# Editing a minibinder against a Nitrobacteraceae GNAT acetyltransferase domain

The target was an acetyltransferase (GNAT) domain-containing protein from Nitrobacteraceae.

Target sequence: MFVRLPLEEELGTFVELARMAMAESYPDEPFSEQAAAATFRRYLDTAAPTFFFCDDRGRVAGVLQATISAFDFSDGIFTTLCGTFVHPDYRGTRAAALLIAEFCRWSDRLGAVKSTGGNDNRLTTERTTRLLGHFGFERVGAFVTRKRGA

Starting binder sequence: MSKKKKKKKKKILILEKILKNLIPYLLEIIINIKEKLEKSDDEKDRKKLKKAIKETEKQIRKTIKKLEKVKKKRK

The two are predicted to dock like this:
Amino acid sequence: MFVRLPLEEELGTFVELARMAMAESYPDEPFSEQAAAATFRRYLDTAAPTFFFCDDRGRVAGVLQATISAFDFSDGIFTTLCGTFVHPDYRGTRAAALLIAEFCRWSDRLGAVKSTGGNDNRLTTERTTRLLGHFGFERVGAFVTRKRGA
Amino acid sequence: MSKKKKKKKKKILILEKILKNLIPYLLEIIINIKEKLEKSDDEKDRKKLKKAIKETEKQIRKTIKKLEKVKKKRK
């Protein structure tokens, strides 16, 4: 089991993983195959966003989405761990840990001054928080959301 | 220099830094895939790993080409 970049031919695999992740994180939001395909195409063309696959002997065990941002008042860049989805058949394996380790290595190689994580789906468990802590992430705040019309 | 030119120049410098650092990262990815290829005895797995090397080499070439374009714009 190891982490690599998604291949151009793996669009179908990417879309199905995105469907599962979207259904789990935002079950009330309809999934769009066209939007997922467009996102993967942007990854292929620009590496923005960037995706990592966890490969288990040719089967994709999980995916991590990452982005690169610039500070408004500094010359530095920072990276964001946007989310991690492990295929249900690989829950309890090293897949999530391997994906997060590669995100950290990628971020360090890019010269990012920091990495941030978190999202508004709030599916982060105590186990996930402990896992991130092993990679040096600290809980530094709250992620807040507002529904339209609230 | 106008505000518009300063903002464009900052974007170019950041992009140049990202592209410069991405090349050695992609080379490390290839090394890791080659190590996995050496240990694999499954023909389907080996074929996929060889394809992953070729695609990563293609990404390196694209990155170098883009870096050259960005360096021209920096002048």

All structures and changes in binding described here were predicted by computer, and none was measured.

## Round 1: Positions 21 and 51

Changing the binder's asparagine 21 to serine and lysine 51 to arginine made predicted affinity much lower than that of the starting design. In the binder's first helix, Asn21 had hydrogen-bonded to the backbone of target Leu110. The shorter serine still touched that residue but lost the bond. In the second helix, Arg51 preserved the lysine's salt bridge to target Glu9. The missing hydrogen bond was the likelier cause, although neither edit was tested alone.

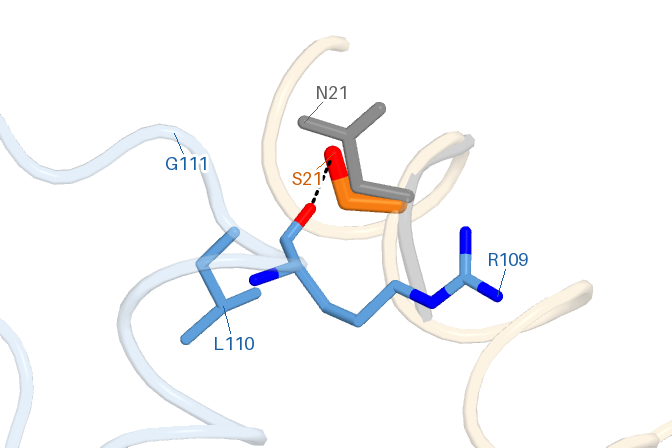
Asparagine 21 to serine beside target Arg109, Leu110 and Gly111, with the old side chain gray, the new one orange and target residues blue. Only one of the repeated predictions is pictured each time, with dashes for its possible hydrogen bonds; some don't hold up in repeat predictions, and the text doesn't count them.

## Round 2: Positions 36 and 45

Lysine 36 to aspartate, together with aspartate 45 to leucine, was predicted to diminish binding sharply. Lys36, in the first helix, had rested against target Phe2, which the short, charged aspartate hardly reached. Leu45, in the second helix, stayed against target Arg57 and removed a negative charge near target Asp55. Binder Lys51 also lost its packing with target Glu9. Weaker coverage of Phe2 may have outweighed any relief from repulsion.

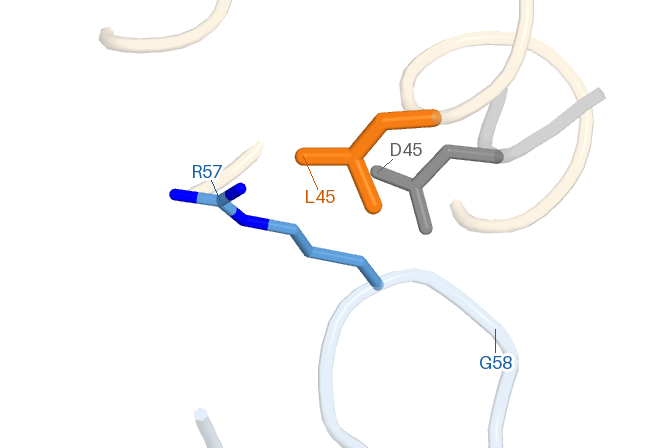
Aspartate 45 to leucine, with target Arg57 and Gly58.

## Round 3: Position 18

With isoleucine 18 changed to histidine, predicted affinity was far lower. Ile18, in the first helix, had made a hydrophobic contact with target Ile68. Histidine kept it and also reached target Ala48 and Leu110, while binder Ile29 picked up target Leu5. The added contacts did not help, probably because a polar ring is costly to bury among nonpolar side chains.

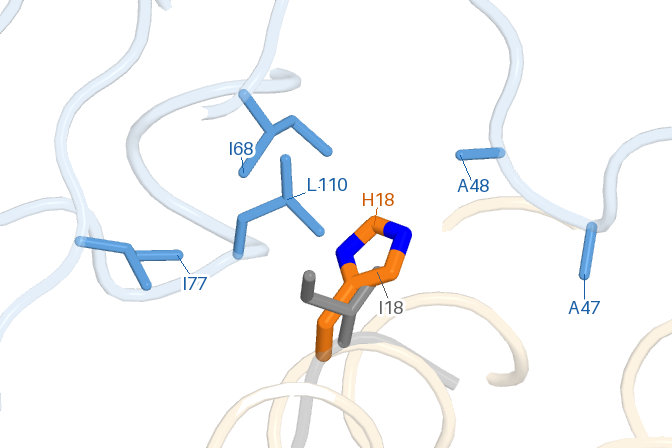
Isoleucine 18 to histidine among target Ala47, Ala48, Ile68, Ile77 and Leu110.

## Round 4: Position 45

Aspartate 45 to threonine left predicted affinity essentially unchanged. Threonine removed the charge near target Asp55 but only grazed target Arg57, against which the aspartate had lain. The two effects may have cancelled, or both may have been minor. The starting design remained the best design so far.

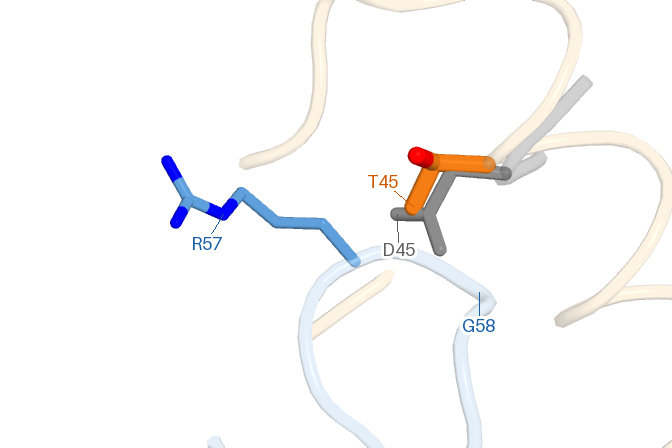
Aspartate 45 to threonine near target Arg57 and Gly58.

## Round 5: Positions 25 and 52

The pairing of tyrosine 25 to leucine and alanine 52 to glutamate was predicted to diminish binding greatly. Tyr25, in the first helix, had lain against Glu102, Trp106 and Arg109 of a target helix and hydrogen-bonded to Glu102. Ala52, in the second helix, had only brushed target Leu7. The variant could not be placed reliably on the target, so its contacts were unknown. Losing the ring and hydroxyl was a plausible cause, as was putting a larger, charged residue at 52.

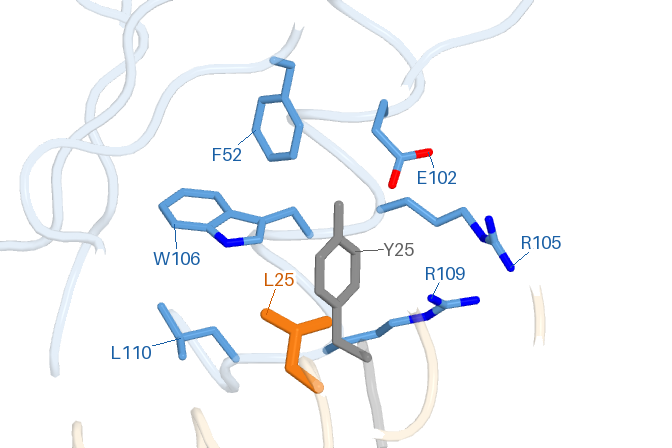
Tyrosine 25 to leucine, with target Phe52, Glu102, Arg105, Trp106 and Arg109.

## Round 6: Positions 10 and 21

Predicted affinity was much lower after lysine 10 was changed to glutamine and asparagine 21 to histidine. Lys10, early in the first helix, had hydrogen-bonded to the backbone of target Phe71, Asp72 and Ser74, and neutral glutamine may have suited that cluster less well. The other edit again removed the asparagine that bonded to target Leu110. With no dependable model of the complex, neither explanation could be checked.

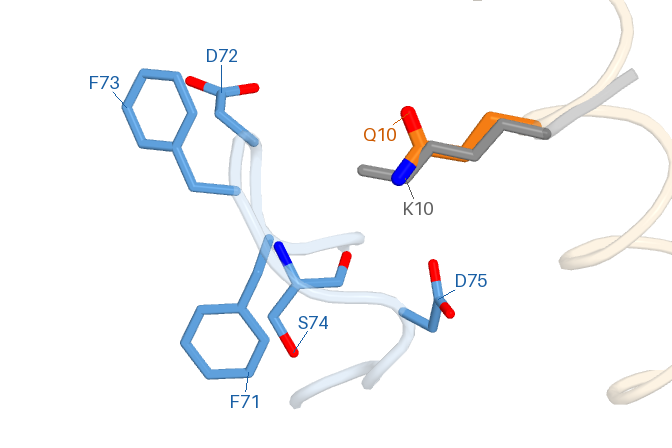
Lysine 10 to glutamine, overlaid on the earlier design's pose beside target Phe71, Asp72, Ser74 and Asp75.

## Round 7: Position 25

On its own, tyrosine 25 to phenylalanine was predicted to diminish binding. The ring stayed against target Glu102, Trp106 and Arg109 and added Phe52 and Arg105, while binder Ile29 reached target Leu5. The hydrogen bond to target Glu102, however, disappeared. Since only a hydroxyl had been removed, that bond appeared to be worth more than the extra packing.

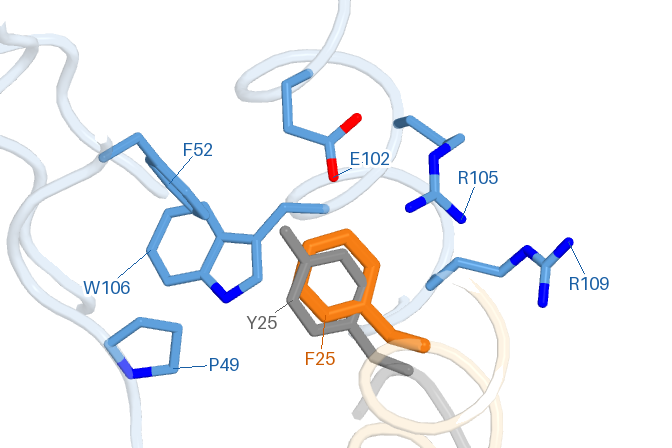
Tyrosine 25 to phenylalanine among target Phe52, Glu102, Arg105, Trp106 and Arg109.

## Round 8: Positions 25 and 52

Tyrosine 25 to lysine, combined with alanine 52 to valine, gave a far lower predicted affinity. The binding geometry was again too uncertain to read. Lysine could in principle pair with target Glu102, but it lacks a ring and would bring positive charge close to target Arg105 and Arg109. Valine might also have crowded the space that alanine occupied near target Leu7.

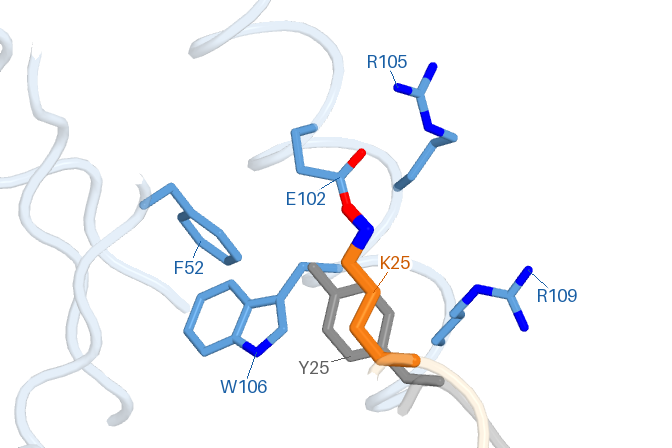
Tyrosine 25 to lysine, with target Glu102, Arg105, Trp106 and Arg109.

## Round 9: Positions 35, 45 and 55

Three edits, glutamate 35 to aspartate, aspartate 45 to glutamate and glutamate 55 to phenylalanine, were together predicted to boost binding. Position 35 had no lasting contact with the target, and Glu45 kept the aspartate's neighbors, target Arg57 and Asp55. In the second helix, Glu55 had sat against target Leu7, close to the similarly charged Glu8. Phenylalanine removed that repulsion and spanned target Leu7 and Leu44, and binder Lys62 gained a salt bridge to target Asp45.

Matching a hydrophobic ring to the leucines was the most plausible source of the gain, though it was not isolated. All three edits were carried forward in the best design so far.

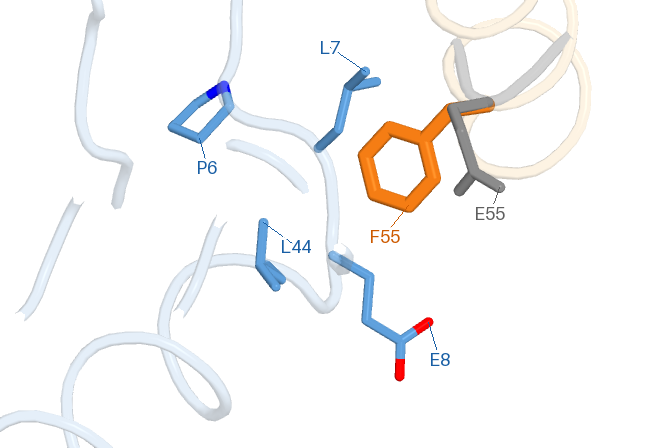
Glutamate 55 to phenylalanine beside target Leu7, Glu8 and Leu44.

## Round 10: Positions 28 and 55

Predicted affinity was lower than that of the round 9 design when glutamate 28 became glutamine and phenylalanine 55 became leucine. Glu28, in the first helix, had formed salt bridges with target Arg105 and Arg109, whereas neutral glutamine merely leaned on Arg109. The smaller Leu55 retained target Leu7 but no longer reached Leu44. Either loss could have accounted for the result.

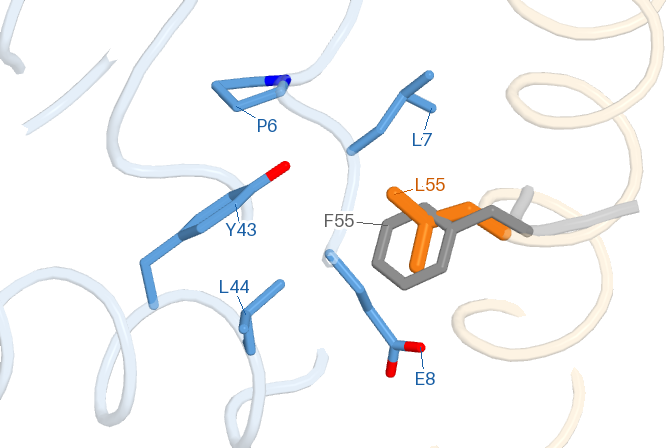
Phenylalanine 55 to leucine, with target Leu7, Glu8 and Leu44.

## Round 11: Positions 21 and 59

Asparagine 21 to tyrosine and glutamine 59 to methionine were jointly predicted to diminish binding by a wide margin. Tyr21 touched target Leu110 without bonding to its backbone. In the second helix, Met59 traded the glutamine's hydrogen bond to the backbone of target Leu44 for contact with target Leu5 and Tyr43. Binder Phe55 also reached those residues, and binder Leu22 met target Pro49. As in round 7, more packing apparently failed to make up for lost hydrogen bonding.

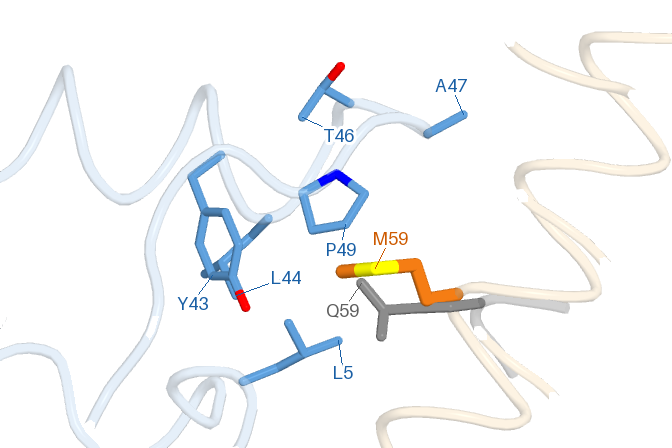
Glutamine 59 to methionine near target Leu5, Tyr43 and Leu44.

## Round 12: Position 44

Predicted affinity held about level with lysine 44 changed to glutamate. Neither side chain at this second-helix position engaged the target consistently, which probably explained why reversing the charge mattered so little. The edit was not kept.

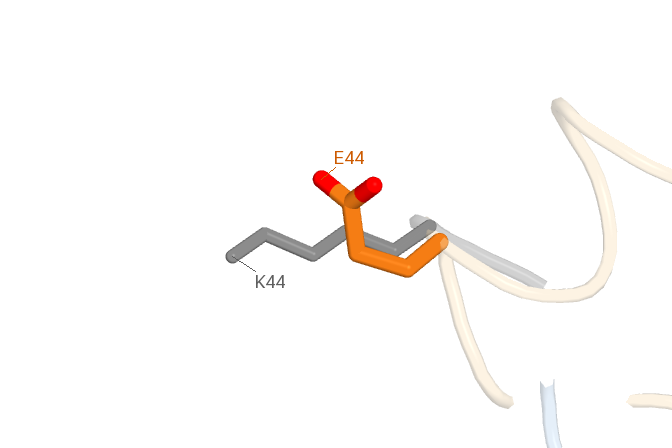
Lysine 44 to glutamate, with no target residue near enough to show.

## Round 13: Positions 24 and 48

Predicted affinity was higher after proline 24 was changed to glycine and lysine 48 to methionine. Position 24 stayed out of the interface, though removing a proline could have let the first helix adjust. Lys48, in the second helix, had made a salt bridge to target Glu10 and a hydrogen bond to the backbone of target Gly58, but it also sat near the positive target Arg4. Methionine gave up those polar interactions, favorable and unfavorable, and settled against target Asp55 and Gly58.

Elsewhere, binder Tyr25 reached target Phe52, binder Asp42 and Lys44 met target Arg57, and binder Glu45 no longer sat near target Asp55. Less repulsion and a closer fit may both have contributed. The pair was carried forward in the best design so far.

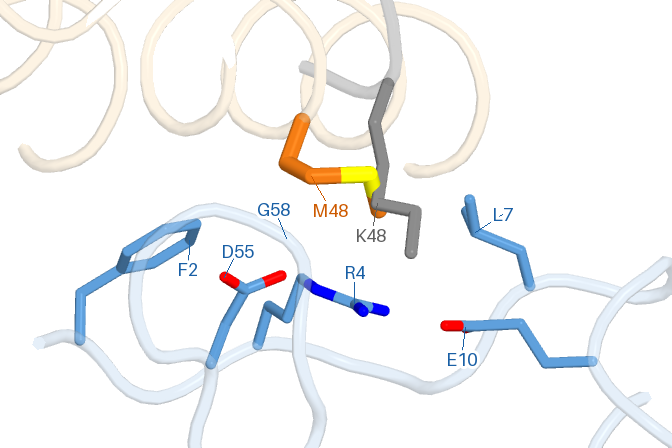
Lysine 48 to methionine among target Phe2, Arg4, Glu10, Asp55 and Gly58.

## Round 14: Positions 10, 42 and 55

The combination of lysine 10 to arginine, aspartate 42 to lysine and phenylalanine 55 to tyrosine was predicted to diminish binding relative to the round 13 design. Arg10 kept the backbone bonds to target Phe71 and Ser74 and added a salt bridge to target Asp75. Tyr55 kept the ring's contacts with target Leu5, Leu7 and Leu44 and bonded to the Leu44 backbone.

In the loop between the binder's helices, however, Lys42 lost the aspartate's contact with target Arg57. Binder Lys44 lost Arg57 too, Glu45 left target Phe2, and Tyr25 left target Phe52. Reversing the charge beside an arginine was a reasonable suspect, but a cost from burying the new hydroxyl could not be excluded.

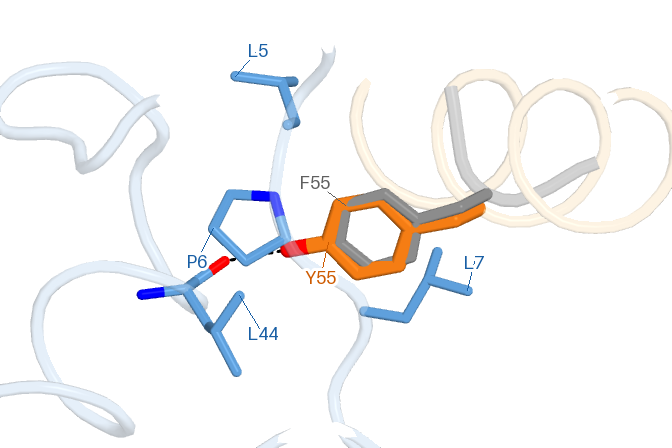
Phenylalanine 55 to tyrosine beside target Leu5, Leu7 and Leu44.

## Round 15: Position 29

The single edit of isoleucine 29 to leucine was predicted to boost binding. Ile29, in the first helix, had only skimmed target Glu102, while leucine found a hydrophobic partner in target Leu5. Binder Lys10 also gained a salt bridge to target Asp75, Glu45 bonded to the backbone of target Met1, and Met48 reached target Phe2. Leucine branches farther from the backbone and favors helices more, which may have improved the fit along the interface. The edit joined the best design so far.

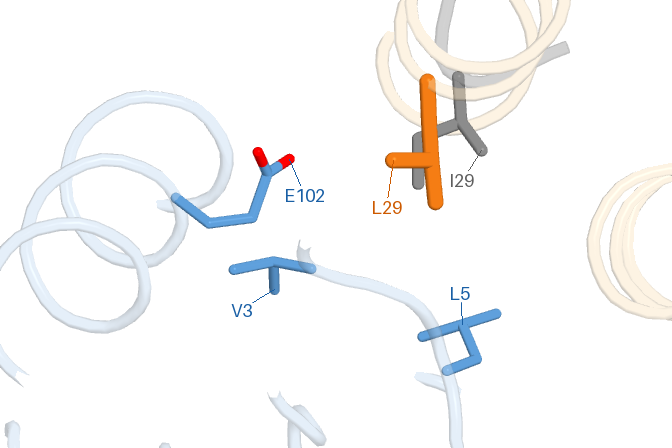
Isoleucine 29 to leucine, with target Val3, Leu5 and Glu102.

## Round 16: Positions 7, 11 and 30

Lysine 7 to glutamate, lysine 11 to methionine and isoleucine 30 to leucine made no appreciable difference to predicted affinity. None of these first-helix positions held a persistent contact with the target before or after, consistent with their tolerance of change. The edits were dropped.

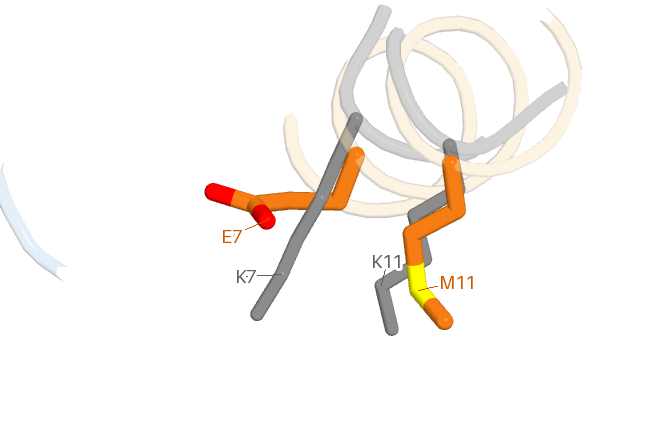
Lysine 7 to glutamate and lysine 11 to methionine, with no target residue within drawing range.

## Round 17: Positions 10 and 71

With lysine 10 changed to arginine and lysine 71 to isoleucine, predicted affinity stayed about the same. Arg10 preserved the salt bridge to target Asp75 and added a hydrogen bond to the backbone of target Ser74. Position 71, late in the second helix, remained clear of the target. Either positive side chain seemed to serve at 10, which made Arg10 an unlikely cause of the loss in round 14. Neither edit was kept.

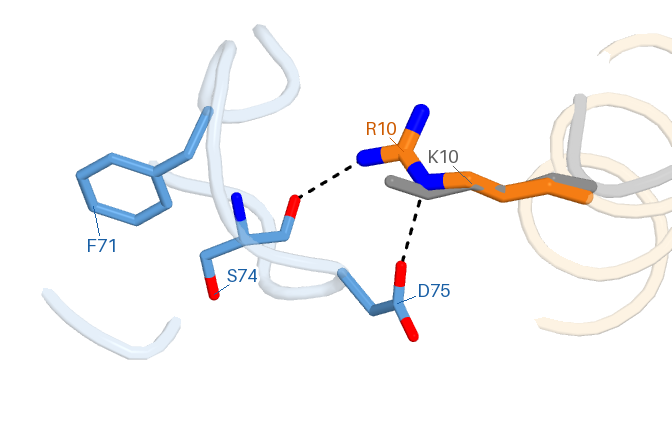
Lysine 10 to arginine near target Phe71, Ser74 and Asp75.

## The final design

The best design overall came from round 15. It carried Gly24, Leu29, Asp35, Glu45, Met48 and Phe55. Its interface was modelled with confidence, and its predicted affinity was much higher than that of the starting design.

Final binder sequence: MSKKKKKKKKKILILEKILKNLIGYLLELIINIKDKLEKSDDEKERKMLKKAIKFTEKQIRKTIKKLEKVKKKRK

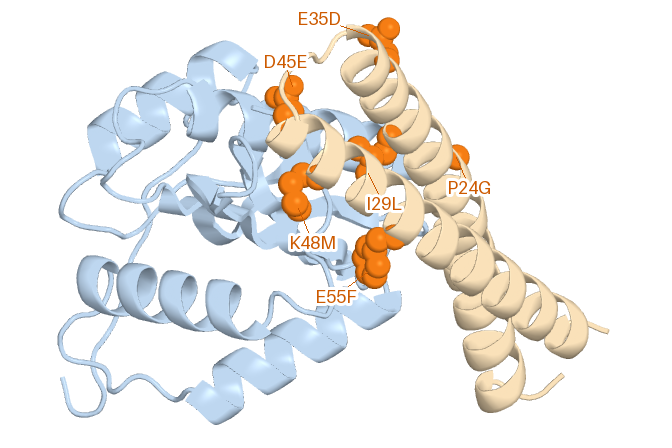
The final complex, with the target pale blue, the binder pale orange and the side chains that differ from the start as orange spheres.

## What the predictions favored

On the binder's first helix, the clearest preferences came from single edits: nonpolar isoleucine at 18 against target Ile68 and Ile77, tyrosine at 25 with its hydroxyl bonded to target Glu102, and leucine at 29 against target Leu5. The other rounds suggested keeping a positive residue at 10 near target Asp75, asparagine at 21 for the target Leu110 backbone, glutamate at 28 facing target Arg109, and lysine at 36 along target Phe2.

In the loop and second helix, where the evidence came mostly from combined edits, the predictions favored aspartate at 42 beside target Arg57, uncharged methionine at 48, and phenylalanine at 55 across target Leu5, Leu7 and Leu44. Alanine at 52 and glutamine at 59, bonded to the target Leu44 backbone, were also best left in place. Binder Lys58, Lys62 and Lys66 paired with target Glu8 and Asp45, though they were never varied.

The predictions argued against burying a polar ring at 18, placing like charges together, and giving up the hydrogen bonds at 21, 25 or 59 for extra packing. Edits confined to positions away from the target offered no predicted gain.